The target is a DUF3263 domain-containing protein from Gordonia.

Target sequence: MNDATELVAYAESWYRYGGGDPDDILVRFGLTEVAYFTRLREALSTDTTLDPAVRDAIDEVASRRIDAGPGHAMPA

Starting minibinder: MESEMELKFKIQKEVYREYRPEVKEVRAAIRRLNDSDGSAEERKRAFRSRIYPIIESEIERRLAEAQAQ

Co-folded model of the target and the binder:
Amino acid sequence: MNDATELVAYAESWYRYGGGDPDDILVRFGLTEVAYFTRLREALSTDTTLDPAVRDAIDEVASRRIDAGPGHAMPA
Amino acid sequence: MESEMELKFKIQKEVYREYRPEVKEVRAAIRRLNDSDGSAEERKRAFRSRIYPIIESEIERRLAEAQAQ
């Protein structure tokens, strides 16, 4: 359910489109937006199966979503 | 032609808007997890497993209809 593999697979589908809808993430994983992307970055740090360019792109999206999370309401 | 993911993104926005009360219930269940209640995880899981299949089915149905064009 919240296995690291599942978090990464979801990110592979959505990273080129902004990383995923916050409500979809909540319903699928039971995680807030910031919590999902924080755990995603942790999973990426130990993942050896992804193409490095894809992993870096996903990590960049995750970093942006954490910084722009609902608790800060920060503009991009 | 819009990509499948762009279409799915648009459809998700619509579906989650229509199911906003249900999403608020899931969010409330997650917040209760922070109350250190040992059963909070089970309540969250049960609620999410009930709502998630309904929303996902609706998204998939609308996506299939849009792609049939």

Every structure and binding outcome here is a computational prediction, and none has been measured in an assay.

## Mutant 1: F9M and I30V

F9M with I30V: a better binder, as predicted. Both mutations sit in the binder's first helix. Phe9 rests against the target's Trp14, and the more flexible methionine keeps that contact while also reaching Tyr17. Val30, a carbon smaller than isoleucine, still lies against the target's Leu26 and Gly30. The extra reach may explain the gain, but the two mutations are not tested separately. This mutant becomes the incumbent, the design that the next mutations build on.

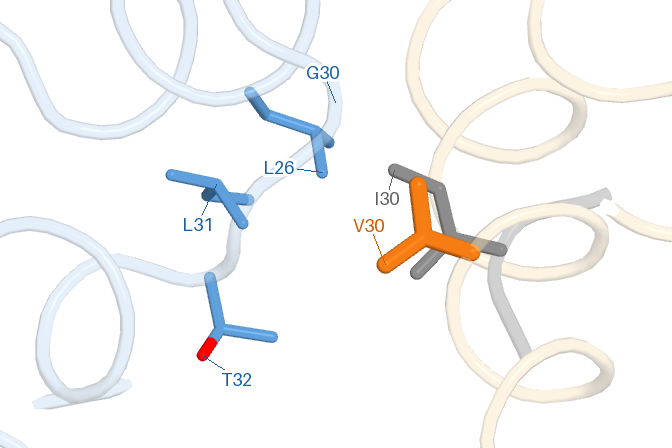
I30V near target Leu26 and Gly30, with the old side chain in gray, the new one in orange and target residues in blue. The close-ups each come from a single predicted structure, whose polar contacts are dashed; only those that persist from model to model count as bonds in the text.

## Mutant 2: M5F and Y16H

The model says M5F with Y16H greatly weakens the interface, leaving no reliable pose. In the incumbent, Met5 touches the target's Ser13, Trp14 and Tyr17. The binder's Tyr16 lies across Asp23, Asp24 and Val27 and hydrogen-bonds to Asp24. A shorter histidine may be unable to do both jobs, though the rigid ring at position 5 could also be responsible.

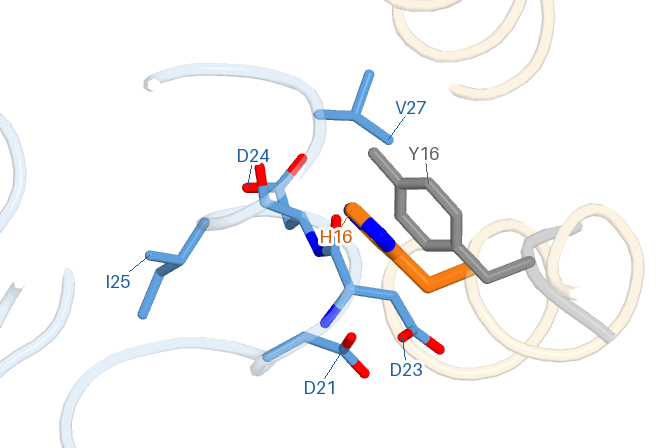
Y16H laid onto the incumbent's pose, near target Asp23, Asp24 and Val27.

## Mutant 3: M9I and R27K

By the model's reckoning, the M9I and R27K mutant binds far more weakly than the incumbent, and it cannot be placed with confidence. The binder's Arg27 forms a salt bridge with the target's Asp23 and leans on Leu26. Lysine keeps the charge but lacks arginine's broad, flat tip. At position 9, branched isoleucine may not follow methionine's path to the target's Trp14 and Tyr17. Either change could be the costly one.

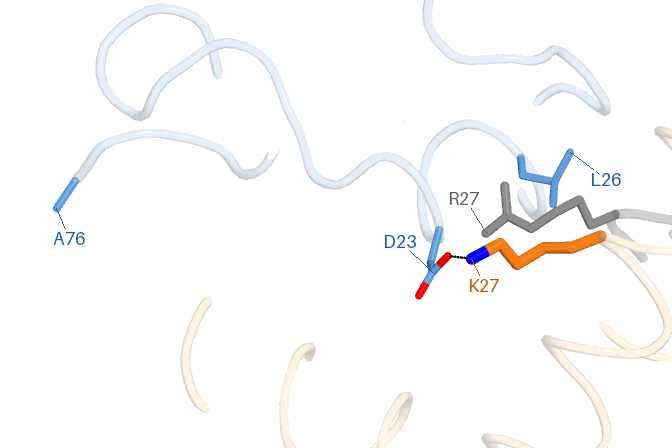
R27K beside target Asp23 and Leu26.

## Mutant 4: E41Q and K44G

E41Q with K44G: a predicted gain in binding. Both are in the binder's second helix, where position 41 has no lasting target contact before or after. Lys44 touches the target's Gly30 and hydrogen-bonds to its backbone, and glycine gives all that up. However, the binder's Arg48 now settles against Val27 and Gly30. Removing a long, positive neighbor may leave it room, although E41Q could contribute too. Both mutations are carried forward.

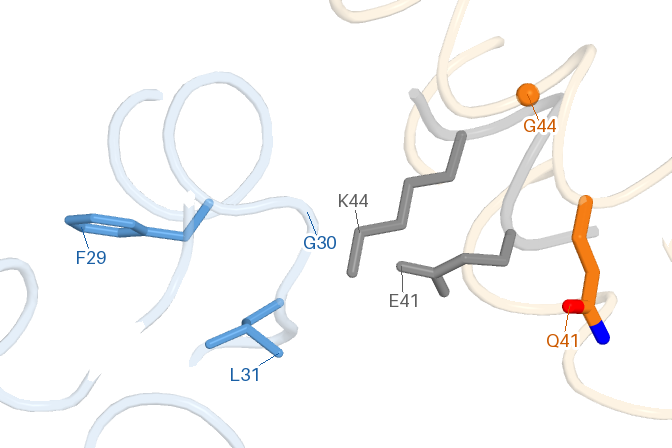
K44G and E41Q, with target Phe29, Gly30 and Leu31.

## Mutant 5: Q12A and K13E

The model says Q12A with K13E severely weakens the interface, and it finds no dependable pose. In the incumbent's first helix, Gln12 touches the target's Trp14 and hydrogen-bonds to Asp24, while Lys13 pairs with Asp21. Alanine cannot make that hydrogen bond, and glutamate brings a negative charge to an acidic patch. Repulsion is a plausible cause, though the two effects cannot be separated.

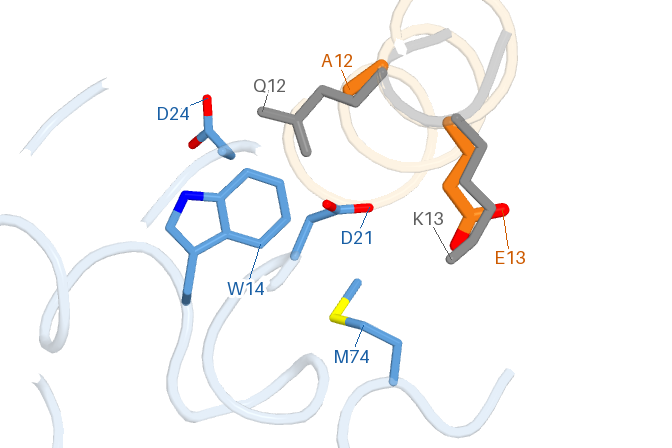
Q12A and K13E laid onto the incumbent's pose, near target Trp14, Asp21 and Asp24.

## Mutant 6: R48M and E56I

The R48M and E56I mutant is computed to bind much more weakly than the incumbent. The binder's Arg48 donates hydrogen bonds to the backbone of the target's Val27 and Arg28, near the end of a helix. Methionine has no side-chain donor and keeps only the contact with Gly30. Ile56 sits against the target's Arg28, which Glu56 only grazes, but the binder's Tyr52 loses its hydrogen bond to that residue. Added nonpolar contact apparently cannot repay the polar losses.

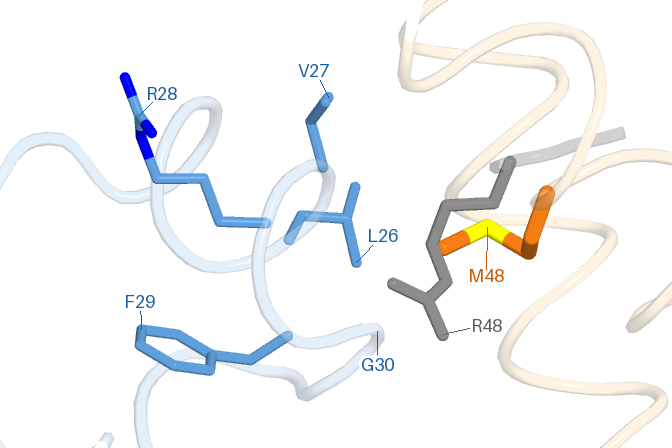
R48M beside target Val27, Arg28 and Gly30.

## Mutant 7: V26F and I51E

V26F with I51E: a far worse binder in the prediction. On the first helix, Phe26 keeps valine's contact with the target's Leu26 and adds Gly30. On the second, Ile51 covers the target's Val27, whereas charged glutamate makes no sustained contact. The binder's Arg48 also shifts its packing from Val27 and Gly30 to Phe29. Uncovering the nonpolar Val27 probably hurts, and the bulky new ring may add crowding.

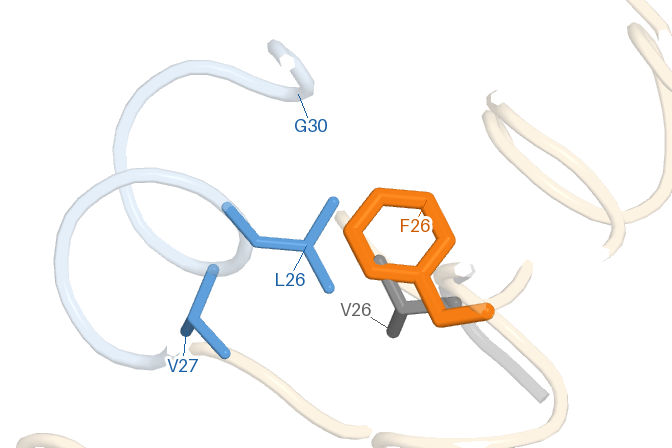
V26F near target Leu26, Val27 and Gly30.

## Mutant 8: M5D and Q12K

The model says M5D with Q12K weakens the interface sharply. The binder's Asp5 touches only the target's Tyr17, giving up Ser13 and Trp14. Lys12 forms a salt bridge with Asp24, but it leaves Trp14 and comes close to the like-charged Arg28. Elsewhere, the binder's Lys13 loses its bridge to Asp21, and Arg48 slips off Val27 as Ile55 moves onto it. The new salt bridge seems a poor exchange for so much disruption.

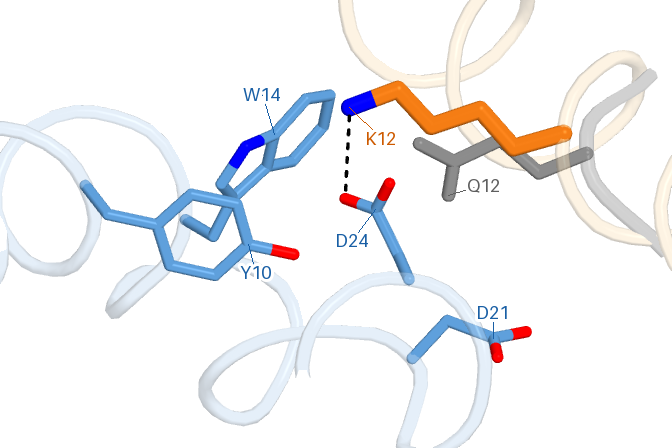
Q12K among target Trp14, Asp21 and Asp24.

## Mutant 9: F47A

By the model's reckoning, F47A is a weaker binder than the incumbent. Neither phenylalanine nor alanine at this second-helix position holds a contact with the target, yet the neighboring Arg48 loses its packing against the target's Val27. The effect looks indirect: the large ring may support the part of the binder that presents Arg48.

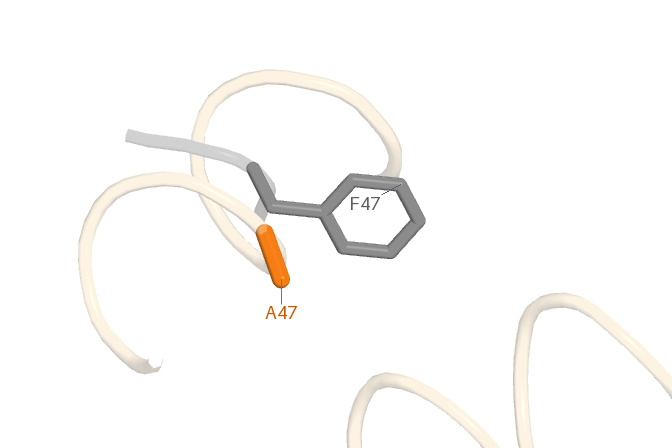
F47A, with no target residue close enough to be drawn.

## Mutant 10: Y52L

Y52L: a better binder, the model predicts. On the second helix, Tyr52 lies against the target's Val27 and Arg28 and hydrogen-bonds to the arginine. Leucine retains the packing without the hydrogen bond, and the binder's Glu56 now forms a salt bridge with Arg28. The smaller side chain probably lets those opposite charges meet. This mutant is the new incumbent.

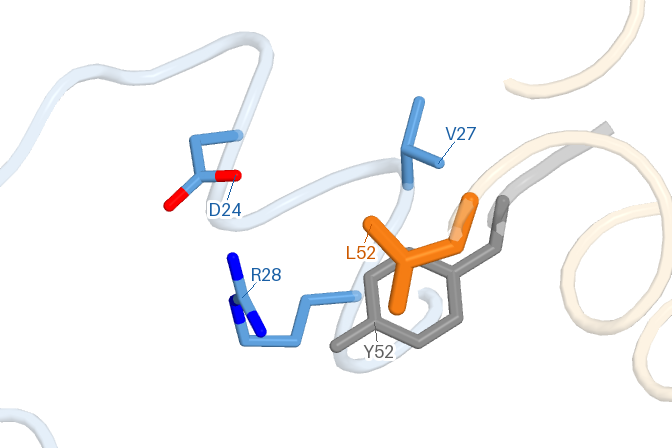
Y52L near target Asp24, Val27 and Arg28.

## Mutant 11: F47A with Leu52 in place

The model says F47A weakens the interface of the new incumbent as well. Position 47 still stays clear of the target. This time the binder's Ile51 loses the target's Val27, and Arg48 picks up Phe29. In both backgrounds a neighbor's hold on Val27 suffers, which supports a structural role for Phe47.

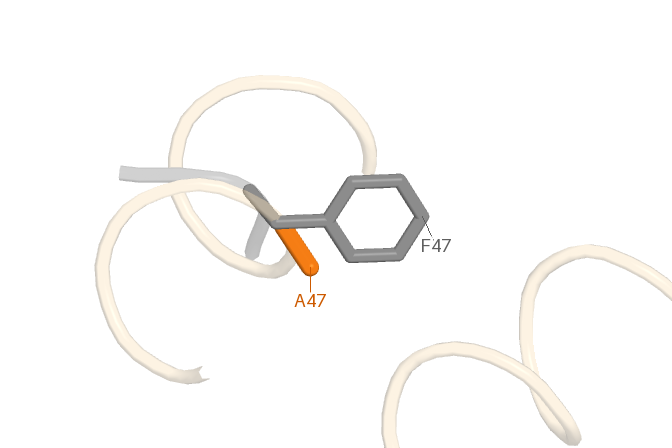
F47A in the Leu52 background, with no target residue near enough to show.

## Mutant 12: R48Q and I51L

The R48Q and I51L mutant is expected to bind more weakly than the incumbent. The binder's Leu51 touches the target's Val27 just as isoleucine does. Gln48 preserves the hydrogen bonds to the Val27 and Arg28 backbone but no longer reaches Gly30. Those bonds may limit the damage, while arginine's length, its charge or isoleucine's shape supplies something extra.

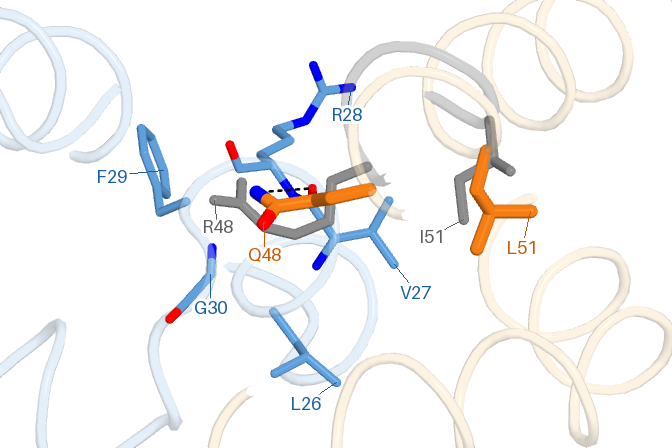
R48Q and I51L near target Val27, Arg28 and Gly30.

## Mutant 13: Q12I and E56Q

Q12I with E56Q: essentially no change in predicted binding. In this incumbent, Gln12 only brushes the target, and isoleucine makes firmer contact with its Trp14 and Asp21. The binder's Gln56 swaps the salt bridge with Arg28 for hydrogen bonds to Asp24 and Arg28. Both positions seem to allow some freedom, unless their effects cancel. The incumbent stays.

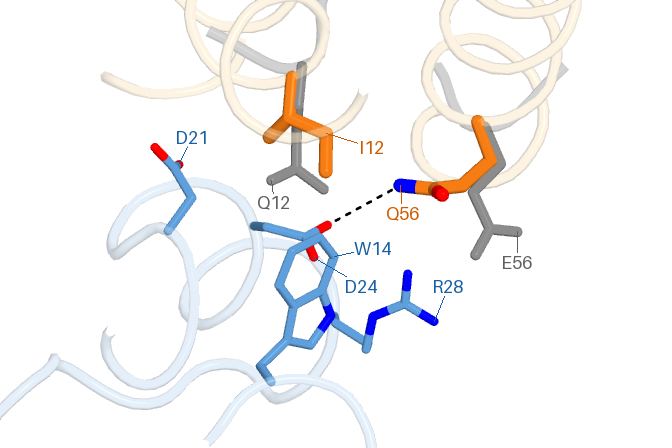
Q12I and E56Q with target Trp14, Asp21, Asp24 and Arg28.

## Mutant 14: R48N and L52Y

The model says R48N with L52Y greatly weakens the interface. The binder's short Asn48 keeps only the hydrogen bond to the target's Val27 backbone. Tyr52 regains its bond to Arg28, but Ile51 comes off Val27. New contacts from the binder's Gln41 to the target's Leu31 and Arg39, and from its Arg45 to Glu6, do not compensate. Undoing Y52L probably explains part of the drop, and shortening position 48 may add to it.

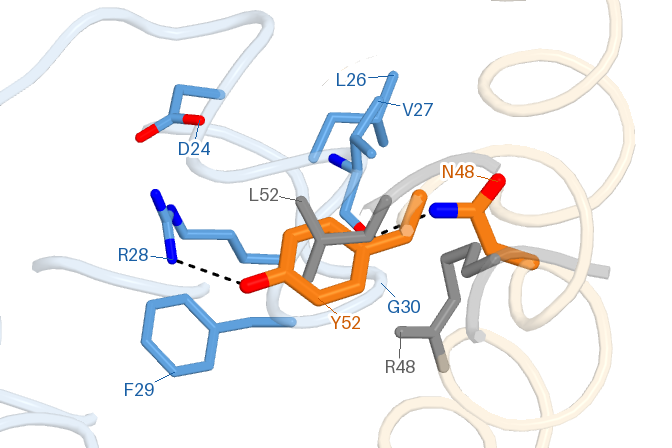
R48N and L52Y near target Val27, Arg28 and Gly30.

## Mutant 15: V30L

By the model's reckoning, V30L binds about as well as the incumbent. The binder's Val30 touches the target's Leu26 and Gly30, while the longer leucine moves along to Gly30 and Leu31. Farther away, the binder's Met5 regains contact with Ser13. Trading one nonpolar neighbor for another appears to be an even exchange, and valine stays.

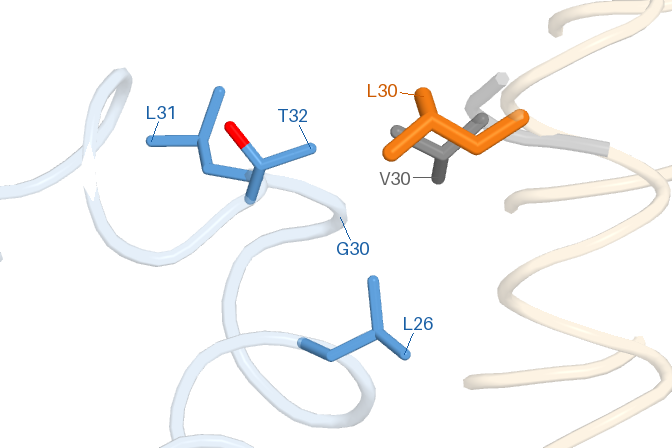
V30L beside target Leu26, Gly30 and Leu31.

## Mutant 16: M5P and E56Q

M5P with E56Q: predicted binding is about the same. The binder's Pro5 keeps the target's Tyr17 but lets go of Trp14. Proline often disrupts helices, but is probably tolerated here because it falls near the start of one. Gln56 again hydrogen-bonds to the target's Asp24 and Arg28, suggesting that a neutral polar group can stand in for glutamate. Neither mutation is kept.

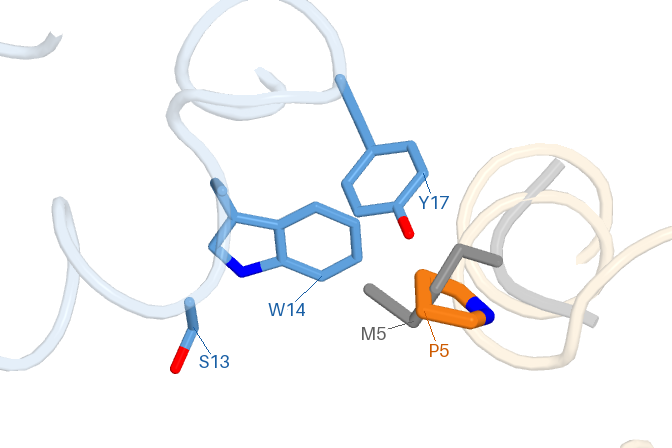
M5P near target Ser13, Trp14 and Tyr17.

## Mutant 17: M5V

The model says M5V leaves the interface about as strong as before. Like proline, valine at the binder's position 5 touches the target's Tyr17 without reaching Trp14. This single mutation suggests that methionine's contact with Trp14 is dispensable here. With no gain, the incumbent keeps Met5.

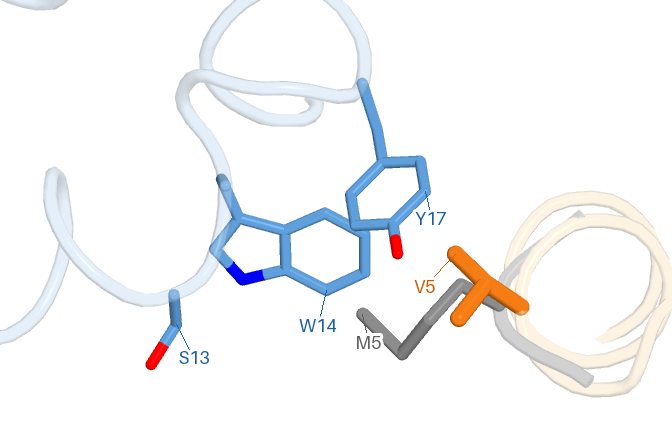
M5V near target Ser13, Trp14 and Tyr17.

## Mutant 18: V30T and R48I

The V30T and R48I mutant is modelled as a far weaker binder than the incumbent. The binder's Thr30 retains valine's contacts with the target's Leu26 and Gly30. Ile48 cannot hydrogen-bond to the target backbone through its side chain, and it only skims Gly30. The binder's Lys13 also loses Asp21, and Ile51 loses Val27. Position 48 is the likelier cause, though a polar hydroxyl at position 30 may cost something too.

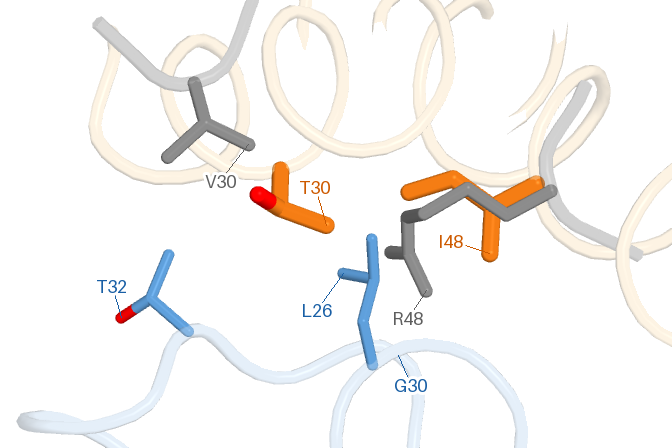
R48I and V30T, with the old binder laid onto the new pose, near target Leu26, Gly30 and Thr32.

## Mutant 19: Y16L and R48L

Y16L with R48L: a much worse binder by prediction, with no trustworthy pose. The binder's Tyr16 hydrogen-bonds to the target's Asp24, and its Arg48 to the backbone of Val27 and Arg28. Leucine can do neither. Losing polar anchors on both helices at once plausibly explains the result, though their shares are unknown.

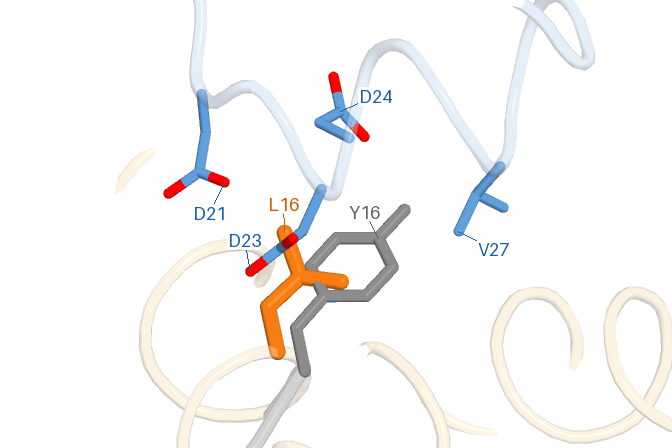
Y16L near target Asp23, Asp24 and Val27.

## What this target wants

The best design is mutant 10, which carries F9M, I30V, E41Q, K44G and Y52L. It has a confidently modelled interface and is predicted to bind far better than the starting minibinder.

Final sequence: MESEMELKMKIQKEVYREYRPEVKEVRAAVRRLNDSDGSAQERGRAFRSRILPIIESEIERRLAEAQAQ

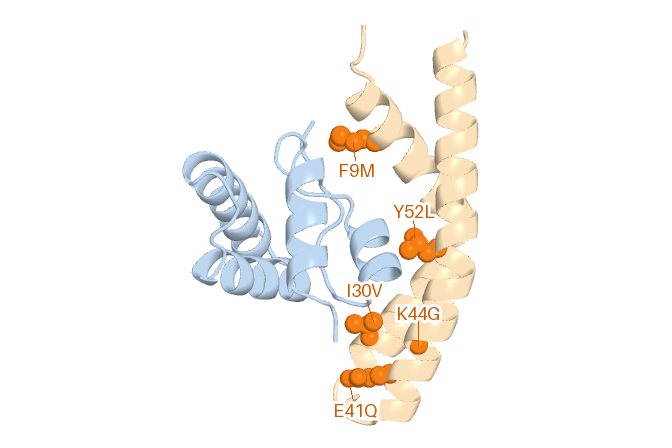
The final complex, with the target in pale blue, the binder in pale orange and side chains that differ from the start as orange spheres.

On the binder's first helix, the predictions favor Lys13 and Arg27 opposite the target's Asp21 and Asp23, with Tyr16 covering Val27 and hydrogen-bonding to Asp24. These positions change only in double mutants, so their individual weight is uncertain. Met9 and Lys8 lie against the target's Trp14, and modest nonpolar side chains at 23, 26 and 30 follow the surface from Asp23 through Leu26 to Gly30. There is more latitude at position 5, which accepts methionine, valine or proline, and at position 30, which accepts valine or leucine.

On the second helix, the predictions favor arginine at 48, long enough to pack on the target's Val27 and Gly30 while bonding to the nearby backbone. They also favor a nonpolar Ile51 over Val27, leucine rather than tyrosine at 52, and glutamate or glutamine at 56 facing Arg28. Gln41 and Gly44 help as a pair without any lasting contact of their own.

The changes to avoid, on these predictions, are shortening position 48 or making it nonpolar, replacing Tyr16 with a smaller residue, and putting acids at 5, 13 or 51, though each comes with a second mutation. Trimming Phe47 to alanine is unfavorable by itself, a reminder that a residue away from the target can still shape the interface.